The starting design is a nanobody that sits against the strands and neighbouring loops of its target, a HigB family toxin from a type II toxin-antitoxin system of Cyanophyceae.

Target: MHLISVGKLIKAAAQYPNTVEIVKNFAKKVENSNWRNLIDVQADYPSAEAVGRFTVFNIKGNRYRLILAIDYESQVASFKYFLNHADYSKDEWKNDPHY

Starting nanobody: QVQLQESGGGLVAAGGSLRLSCAASGNTSNIFLMGWYRQAPGKERELVASISSDGKTIYADSVKGRFTISRDNAKNTVYLAMASLKPEDTAVYYCAAHVEVSGSGVSRYDEIDEYWGQGTQVTVSS

Structure prediction before any mutation:
Amino acid sequence: MHLISVGKLIKAAAQYPNTVEIVKNFAKKVENSNWRNLIDVQADYPSAEAVGRFTVFNIKGNRYRLILAIDYESQVASFKYFLNHADYSKDEWKNDPHY
Amino acid sequence: QVQLQESGGGLVAAGGSLRLSCAASGNTSNIFLMGWYRQAPGKERELVASISSDGKTIYADSVKGRFTISRDNAKNTVYLAMASLKPEDTAVYYCAAHVEVSGSGVSRYDEIDEYWGQGTQVTVSS
């Protein structure tokens, strides 16, 4: 897939301790993947879930959430949010016009 | 705003070859991805091949080894070299460009705009 805004993803993750290498590896995995649907995503990331028009990934167990917009037709994934558990639970990211 | 013009479609015998061209014009500086899609009658549109601005390519499994996508950056043109054509390759082929633009509203991250050509018919006879 083509992952957009990788630099912004790394910068967002760097706000939190010990996240940058995990996120770099996540970005490489997405770039090397050909996910056709959520089932393919869940084969690689079993806890991934579709929430509205976004796909939510757990990072470092439940500590962080990484949120992508995935267009399976174009094979483009866009970074939207990287949030700790507390900020994710506020649901403010659901106000995104693309949610 | 980006305008896309496809060319190179036509009628070809099975086993034959075609080369499609897609010329981009307008605000082309922020195009990060160009690609070819196809739609056969009664079927959903599908990605055939795409190429990013840094040269990364993606191919549909059905065309790997037969089709090659390439880009001429000086001409803002993308090509699809199609070889060993089969009747199942018969479709309207569309060029698309993806442009990254500054985000607005609640999102602070960039948005993606899509631009599409008018399509060019490829017909492969048995």

None of these binders has been made or assayed, so every structure and outcome is computed. Numbering is sequential along each chain, not by an antibody scheme.

The nanobody's CDR1 and CDR2 loops cover the target's Met1, His2 and Ile4, its framework meets target Glu73 to Gln75, and CDR3 reaches target Lys8 and Lys80. Each round alters the incumbent, the best design so far. Residues belong to the binder unless marked as the target's.

## Round 1

Ser52 and His98 graze target His2 and Ser74 respectively, while Glu114 lies near the like-charged target Asp71. Which way does predicted affinity move with Ser52Thr, His98Phe and Glu114Thr?

Result: Sharply downward, in the prediction. No reliable bound arrangement emerges to explain why, and the starting design stays.

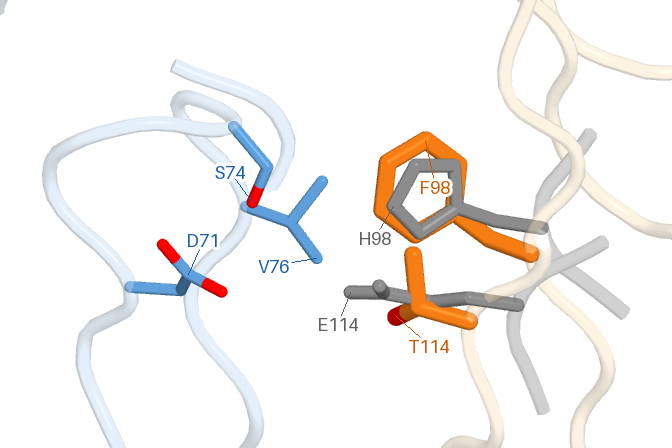
His98Phe and Glu114Thr near target Asp71, Ser74 and Val76, with old side chains gray, new ones orange and target residues blue. Only one of the repeated predictions is pictured each time, with dashes for its possible hydrogen bonds; only those that persist from model to model count as bonds in the text.

## Round 2

Ser50 hydrogen-bonds to target His2, Ile58 rests on target Met1 and His2, Val106 brushes target Asn95, and Tyr109 lies against target Phe79 and Lys80. Are Ser50Asp, Ile58Val, Val106Met and Tyr109Phe likely to strengthen binding?

Result: No, they are predicted to weaken it greatly, and are dropped. The pose becomes uncertain, though disturbing two partners of target His2 may contribute.

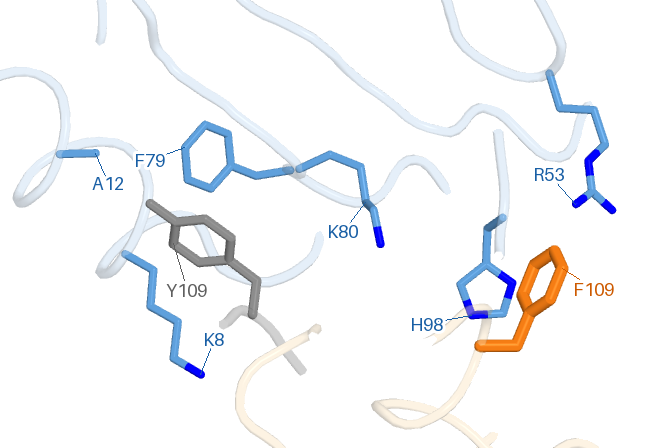
Tyr109Phe, overlaid on the incumbent's pose, near target Phe79 and Lys80.

## Round 3

Leu33 and Lys56 both touch target His2. Lys56 also hydrogen-bonds to the backbone of target Met1 and Glu31 and forms a salt bridge with the latter. Do Leu33Tyr and Lys56Val favour or disfavour binding?

Result: They strongly disfavour predicted binding, so the incumbent stands. There is no dependable structure, but valine cannot supply lysine's charge or side-chain hydrogen bonds, a plausible cost.

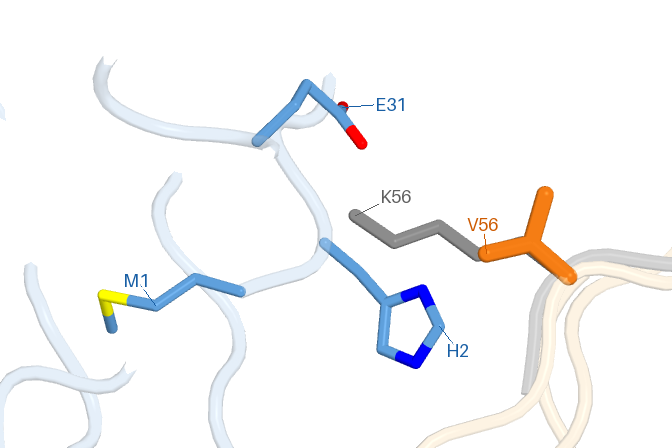
Lys56Val, overlaid on the incumbent's pose, near target Met1, His2 and Glu31.

## Round 4

Ile58 covers target Met1 and His2, Glu100 hydrogen-bonds to target Ser5, and Tyr109 meets target Phe79 and Lys80. Where does modelled affinity go with Ile58Asn, Glu100His and Tyr109Glu?

Result: Far down, as computed, and nothing is kept. The binder's placement is unresolved; making two packing side chains more polar may be responsible.

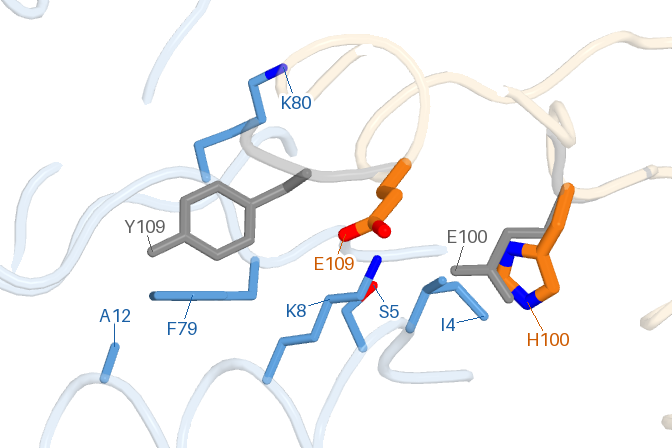
Tyr109Glu and Glu100His, overlaid on the incumbent's pose, near target Ser5, Phe79 and Lys80.

## Round 5

His98 skims target Ser74, Ser107 skims target Tyr81 and Asp96, and Gly103 has no steady partner. Should His98Phe, Gly103Pro and Ser107Thr tighten predicted binding?

Result: No, much weaker binding is expected, with no settled pose, and the incumbent holds. Such light original contacts do not explain the loss.

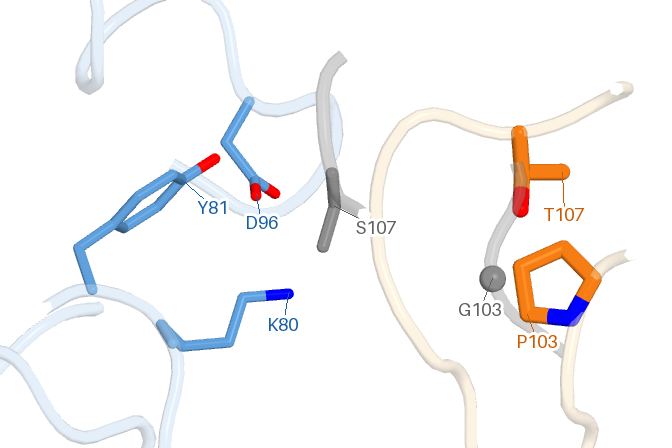
Ser107Thr and Gly103Pro, overlaid on the incumbent's pose, with target Lys80, Tyr81 and Asp96.

## Round 6

Target His2 has a hydrogen bond with Ser50, a glancing contact with Ser52 and packing from Ile58. Do Ser50His, Ser52Pro and Ile58Lys help or hinder binding?

Result: They hinder modelled binding severely and are discarded. Without a trustworthy complex, crowding around target His2 is only a guess.

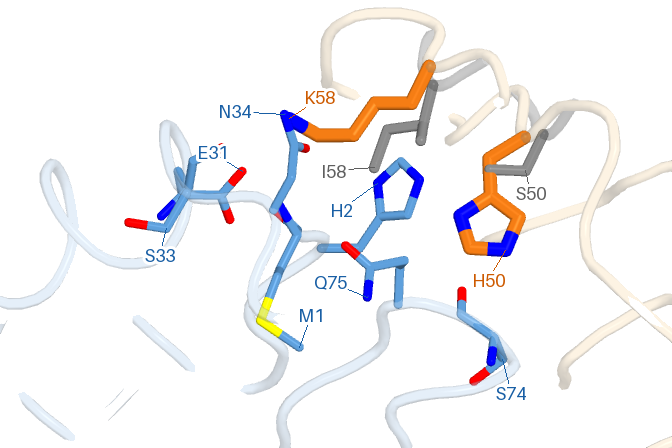
Ile58Lys and Ser50His, overlaid on the incumbent's pose, near target Met1, His2 and Gln75.

## Round 7

Lys56 pairs with target Glu31, Ile58 leans on target Met1 and His2, and Tyr109 on target Phe79 and Lys80. How does computed affinity shift with Lys56Arg, Ile58Met and Tyr109Phe?

Result: Predicted affinity falls steeply, and the incumbent remains. No clear pose survives these chemically conservative swaps, suggesting that exact shape or hydrogen bonding matters somewhere among them.

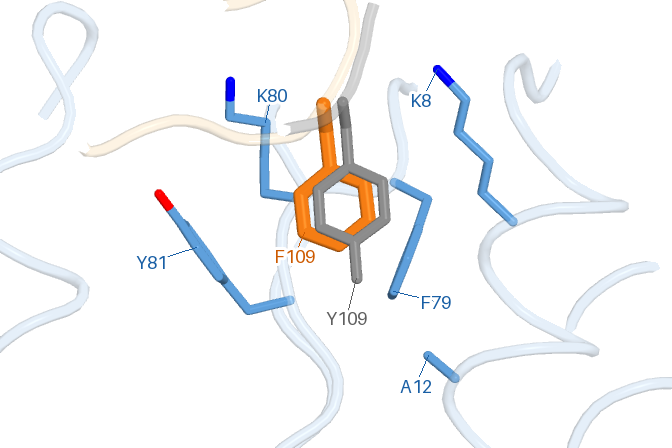
Tyr109Phe beside target Phe79, Lys80 and Tyr81.

## Round 8

Leu33 presses against target His2, Ser52 just reaches it, and Glu100 hydrogen-bonds to target Ser5. Are Leu33Glu, Ser52Gln and Glu100Thr predicted to strengthen binding?

Result: No, modelled binding is far weaker, and the set is rejected. The geometry is uncertain, but placing a charge at a nonpolar contact could be costly.

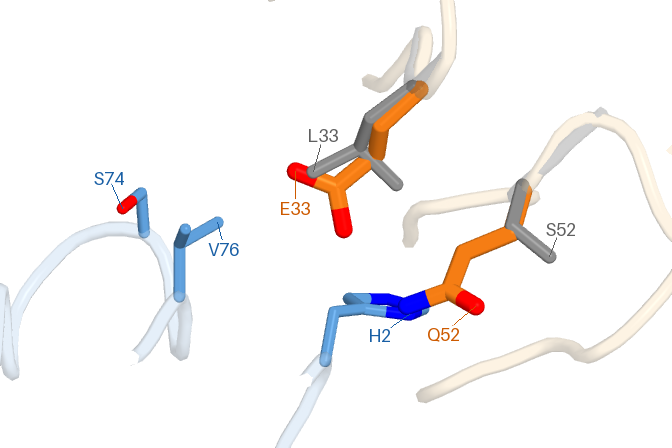
Leu33Glu and Ser52Gln, overlaid on the incumbent's pose, near target His2, Ser74 and Val76.

## Round 9

Phe32 contacts target Ile4, Leu33 contacts target His2, Gly103 has no lasting contact, and Glu114 sits near target Asp71. Do Phe32Tyr, Leu33Val, Gly103Pro and Glu114Val favour or disfavour binding?

Result: They strongly favour predicted binding, and all four enter the new incumbent. Tyr32 stays on target Ile4, while Val33 touches both target His2 and Val76. Pro103 and Val114 have no steady partners. Elsewhere, binder His98 gains packing against target Val76, and Glu100 a salt bridge with target Lys8.

The shorter Val33 may let the surfaces fit more closely, and removing Glu114's charge probably relieves repulsion, but no single change can be credited.

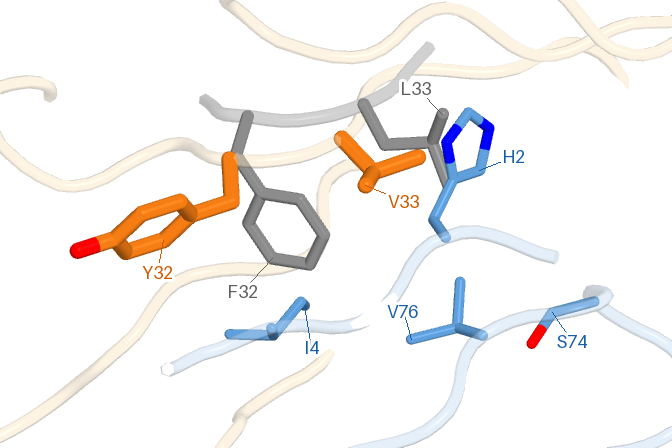
Leu33Val and Phe32Tyr beside target His2, Ile4 and Val76.

## Round 10

Ser53 has no regular partner, Glu100 engages target Ser5 and Lys8, and Tyr109 now lies against target Ala12 and Phe79 to Tyr81. Which way does predicted affinity move with Ser53Arg, Glu100Gln and Tyr109His?

Result: Upward, as modelled, and all three carry forward. His109 keeps the packing along target Phe79 to Tyr81 and adds hydrogen bonds to target Lys80, including its backbone, and Asp96. Gln100 loses the salt bridge but still bonds to target Ser5 and touches target Ile4. Arg53 finds no steady contact.

Asp110 gains a hydrogen bond to target Ser5, and Glu111 a salt bridge to target Lys80, though it also nears the acidic target Asp96. This richer polar network may explain the gain.

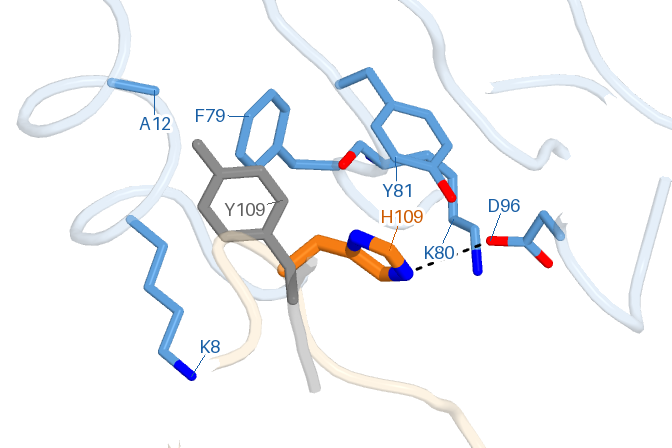
Tyr109His beside target Phe79, Lys80, Tyr81 and Asp96.

## Round 11

Tyr32 and Gln100 both touch target Ile4, and Gln100 hydrogen-bonds to target Ser5. Are Tyr32Ile and Gln100Val likely to strengthen binding?

Result: Yes, the prediction improves, and both join the incumbent. Ile32 holds on to target Ile4, which Val100 only grazes. Position 100's hydrogen bond disappears, as does Ile112's contact with target Ser78, so the contacts do not explain the improvement.

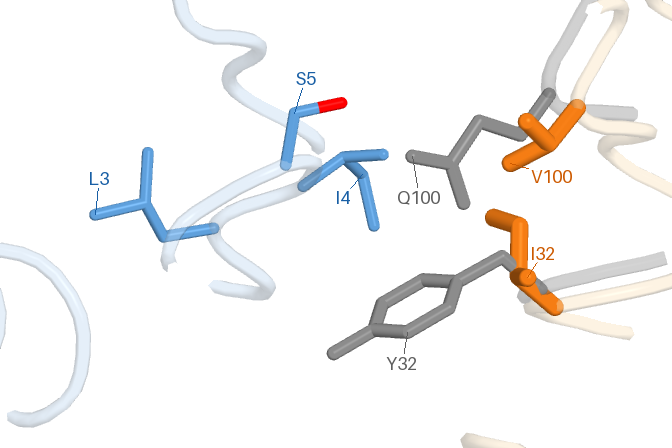
Gln100Val and Tyr32Ile near target Ile4 and Ser5.

## Round 12

Ser102 brushes target Lys8, Arg108 brushes target Lys8 and Tyr81, and His109 hydrogen-bonds to target Lys80 and Asp96. Do Ser102Ala, Arg108Tyr and His109Trp help or hinder binding?

Result: They hinder computed binding and are left behind. Ala102 loses touch, and Tyr108 makes only glancing contacts. Trp109 still rests on target Lys80 and Tyr81, but histidine's hydrogen bonds and Glu111's salt bridge vanish, the likely reason for the decline.

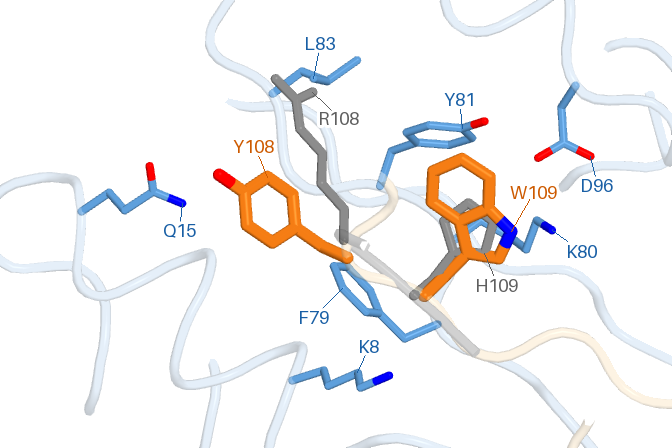
His109Trp and Arg108Tyr near target Gln15, Lys80, Tyr81 and Asp96.

## Round 13

Ile58 covers target Met1 and His2, and binder His98 touches target Val76. His109 bonds to target Lys80 and Asp96, and Glu111 to the target's Lys80 and His98. Where does modelled affinity go with Ile58His, His98Tyr, His109Tyr and Glu111Ser?

Result: Far downward, by prediction, leaving the incumbent in place. No convincing pose forms; disruption of the network around target Lys80 is one possible cause.

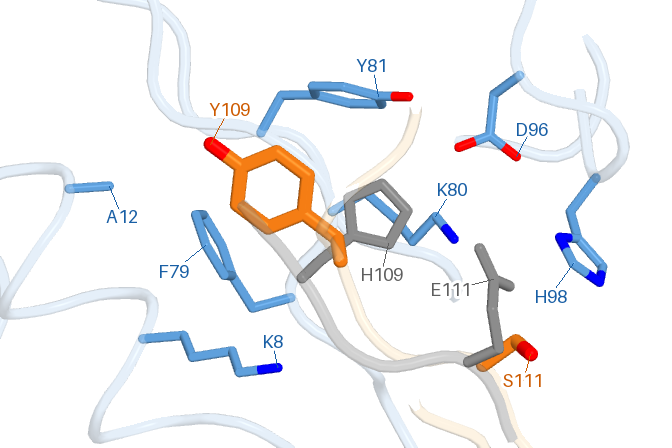
His109Tyr and Glu111Ser near the target's Lys80, Asp96 and His98.

## Round 14

Ile58 sits on target Met1 and His2, Glu111 links the target's Lys80 and His98, and Ile112 meets target Ile4. Should Ile58Val, Glu111Pro and Ile112Leu tighten predicted binding?

Result: No, they are expected to weaken it, and none is retained. Val58 adds a contact with target Gln75, and Leu112 keeps target Ile4. However, Pro111 merely skims target His98, and Lys56 loses its contact with target His2 and trades its salt bridge to target Glu31 for packing. The lost charge pairs probably outweigh the new packing.

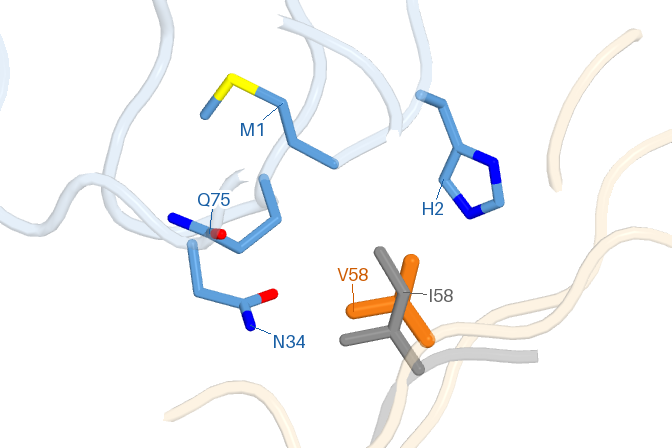
Ile58Val beside target Met1, His2 and Gln75.

## Round 15

Ser50, Ser52, Lys56 and Ile58 all contact target His2, with Lys56 also bonding to target Met1 and Glu31. Do Ser50Gly, Ser52Pro, Lys56His and Ile58Leu favour or disfavour binding?

Result: They heavily disfavour modelled binding, and the incumbent stays. The pose is unreliable, but glycine lacks serine's hydroxyl and histidine lacks lysine's reach, which may loosen CDR2's hold.

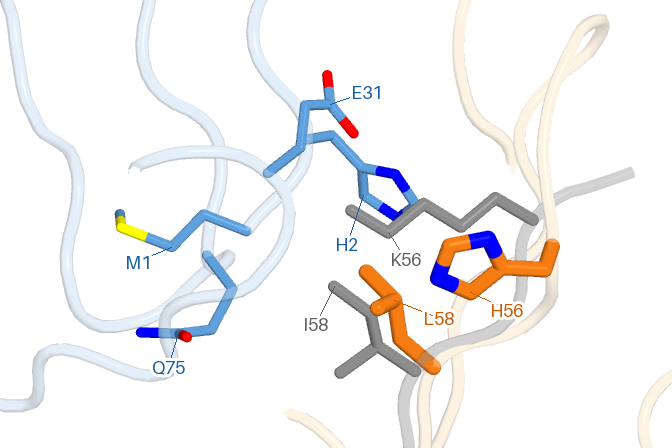
Lys56His and Ile58Leu, overlaid on the incumbent's pose, near target Met1, His2 and Glu31.

## Round 16

Ile32 touches target Ile4, Ser50 bonds to target His2, and Asp110 has a hydrogen bond to target Ser5 and a salt bridge to target Lys8. How is affinity expected to shift with Ile32Lys, Ser50Thr and Asp110Arg?

Result: Computed affinity drops sharply, and the changes are set aside. Lys32 and Thr50 keep their predecessors' contacts. Arg110 makes a backbone hydrogen bond to target Lys80 but puts positive charge beside target Lys8. His109's packing and Glu111's salt bridge with target Lys80 are lost, despite some new packing elsewhere. Turning attraction into repulsion is the likeliest explanation.

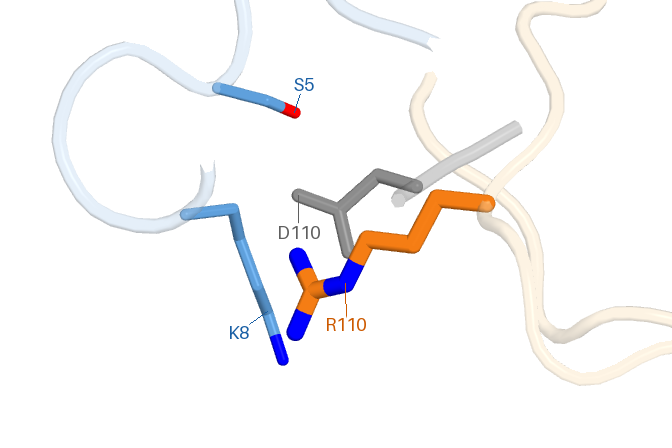
Asp110Arg beside target Ser5 and Lys8.

## What this target wants

The best design comes from round 11 and is predicted to bind far better than the start. It carries Phe32Ile, Leu33Val, Ser53Arg, Glu100Val, Gly103Pro, Tyr109His and Glu114Val.

Final nanobody: QVQLQESGGGLVAAGGSLRLSCAASGNTSNIIVMGWYRQAPGKERELVASISRDGKTIYADSVKGRFTISRDNAKNTVYLAMASLKPEDTAVYYCAAHVVVSPSGVSRHDEIDVYWGQGTQVTVSS

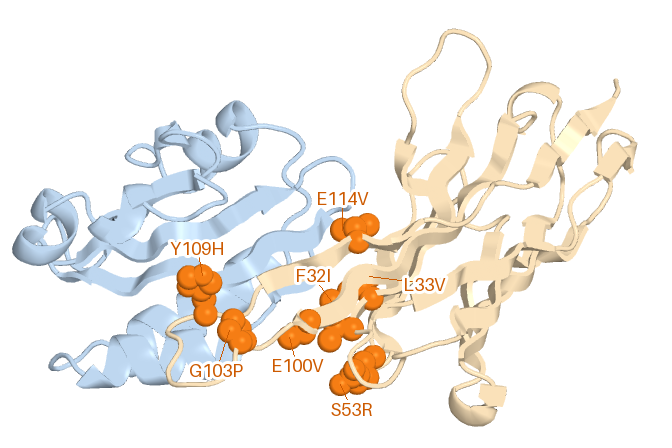
The final complex, with the target pale blue, the binder pale orange and side chains that differ from the start as orange spheres.

Because changes always come in groups, preferences at single positions are inferences. The predictions favour compact nonpolar side chains against the target's strands: Ile32 and Ile112 on target Ile4, and Val33 on target His2 and Val76. Around target His2, they favour keeping the small, polar Ser50 and Ser52, the hydrophobic Ile58, and Lys56, whose long, charged side chain reaches target Glu31.

In CDR3, they favour histidine at 98 for packing and at 109 for hydrogen bonding, with acids at 110 and 111 facing target Lys8 and Lys80. They argue against larger rings at 98 or 109, an acid at 114 near target Asp71, a positive charge at 110, and giving up the salt bridges of Lys56, Asp110 or Glu111.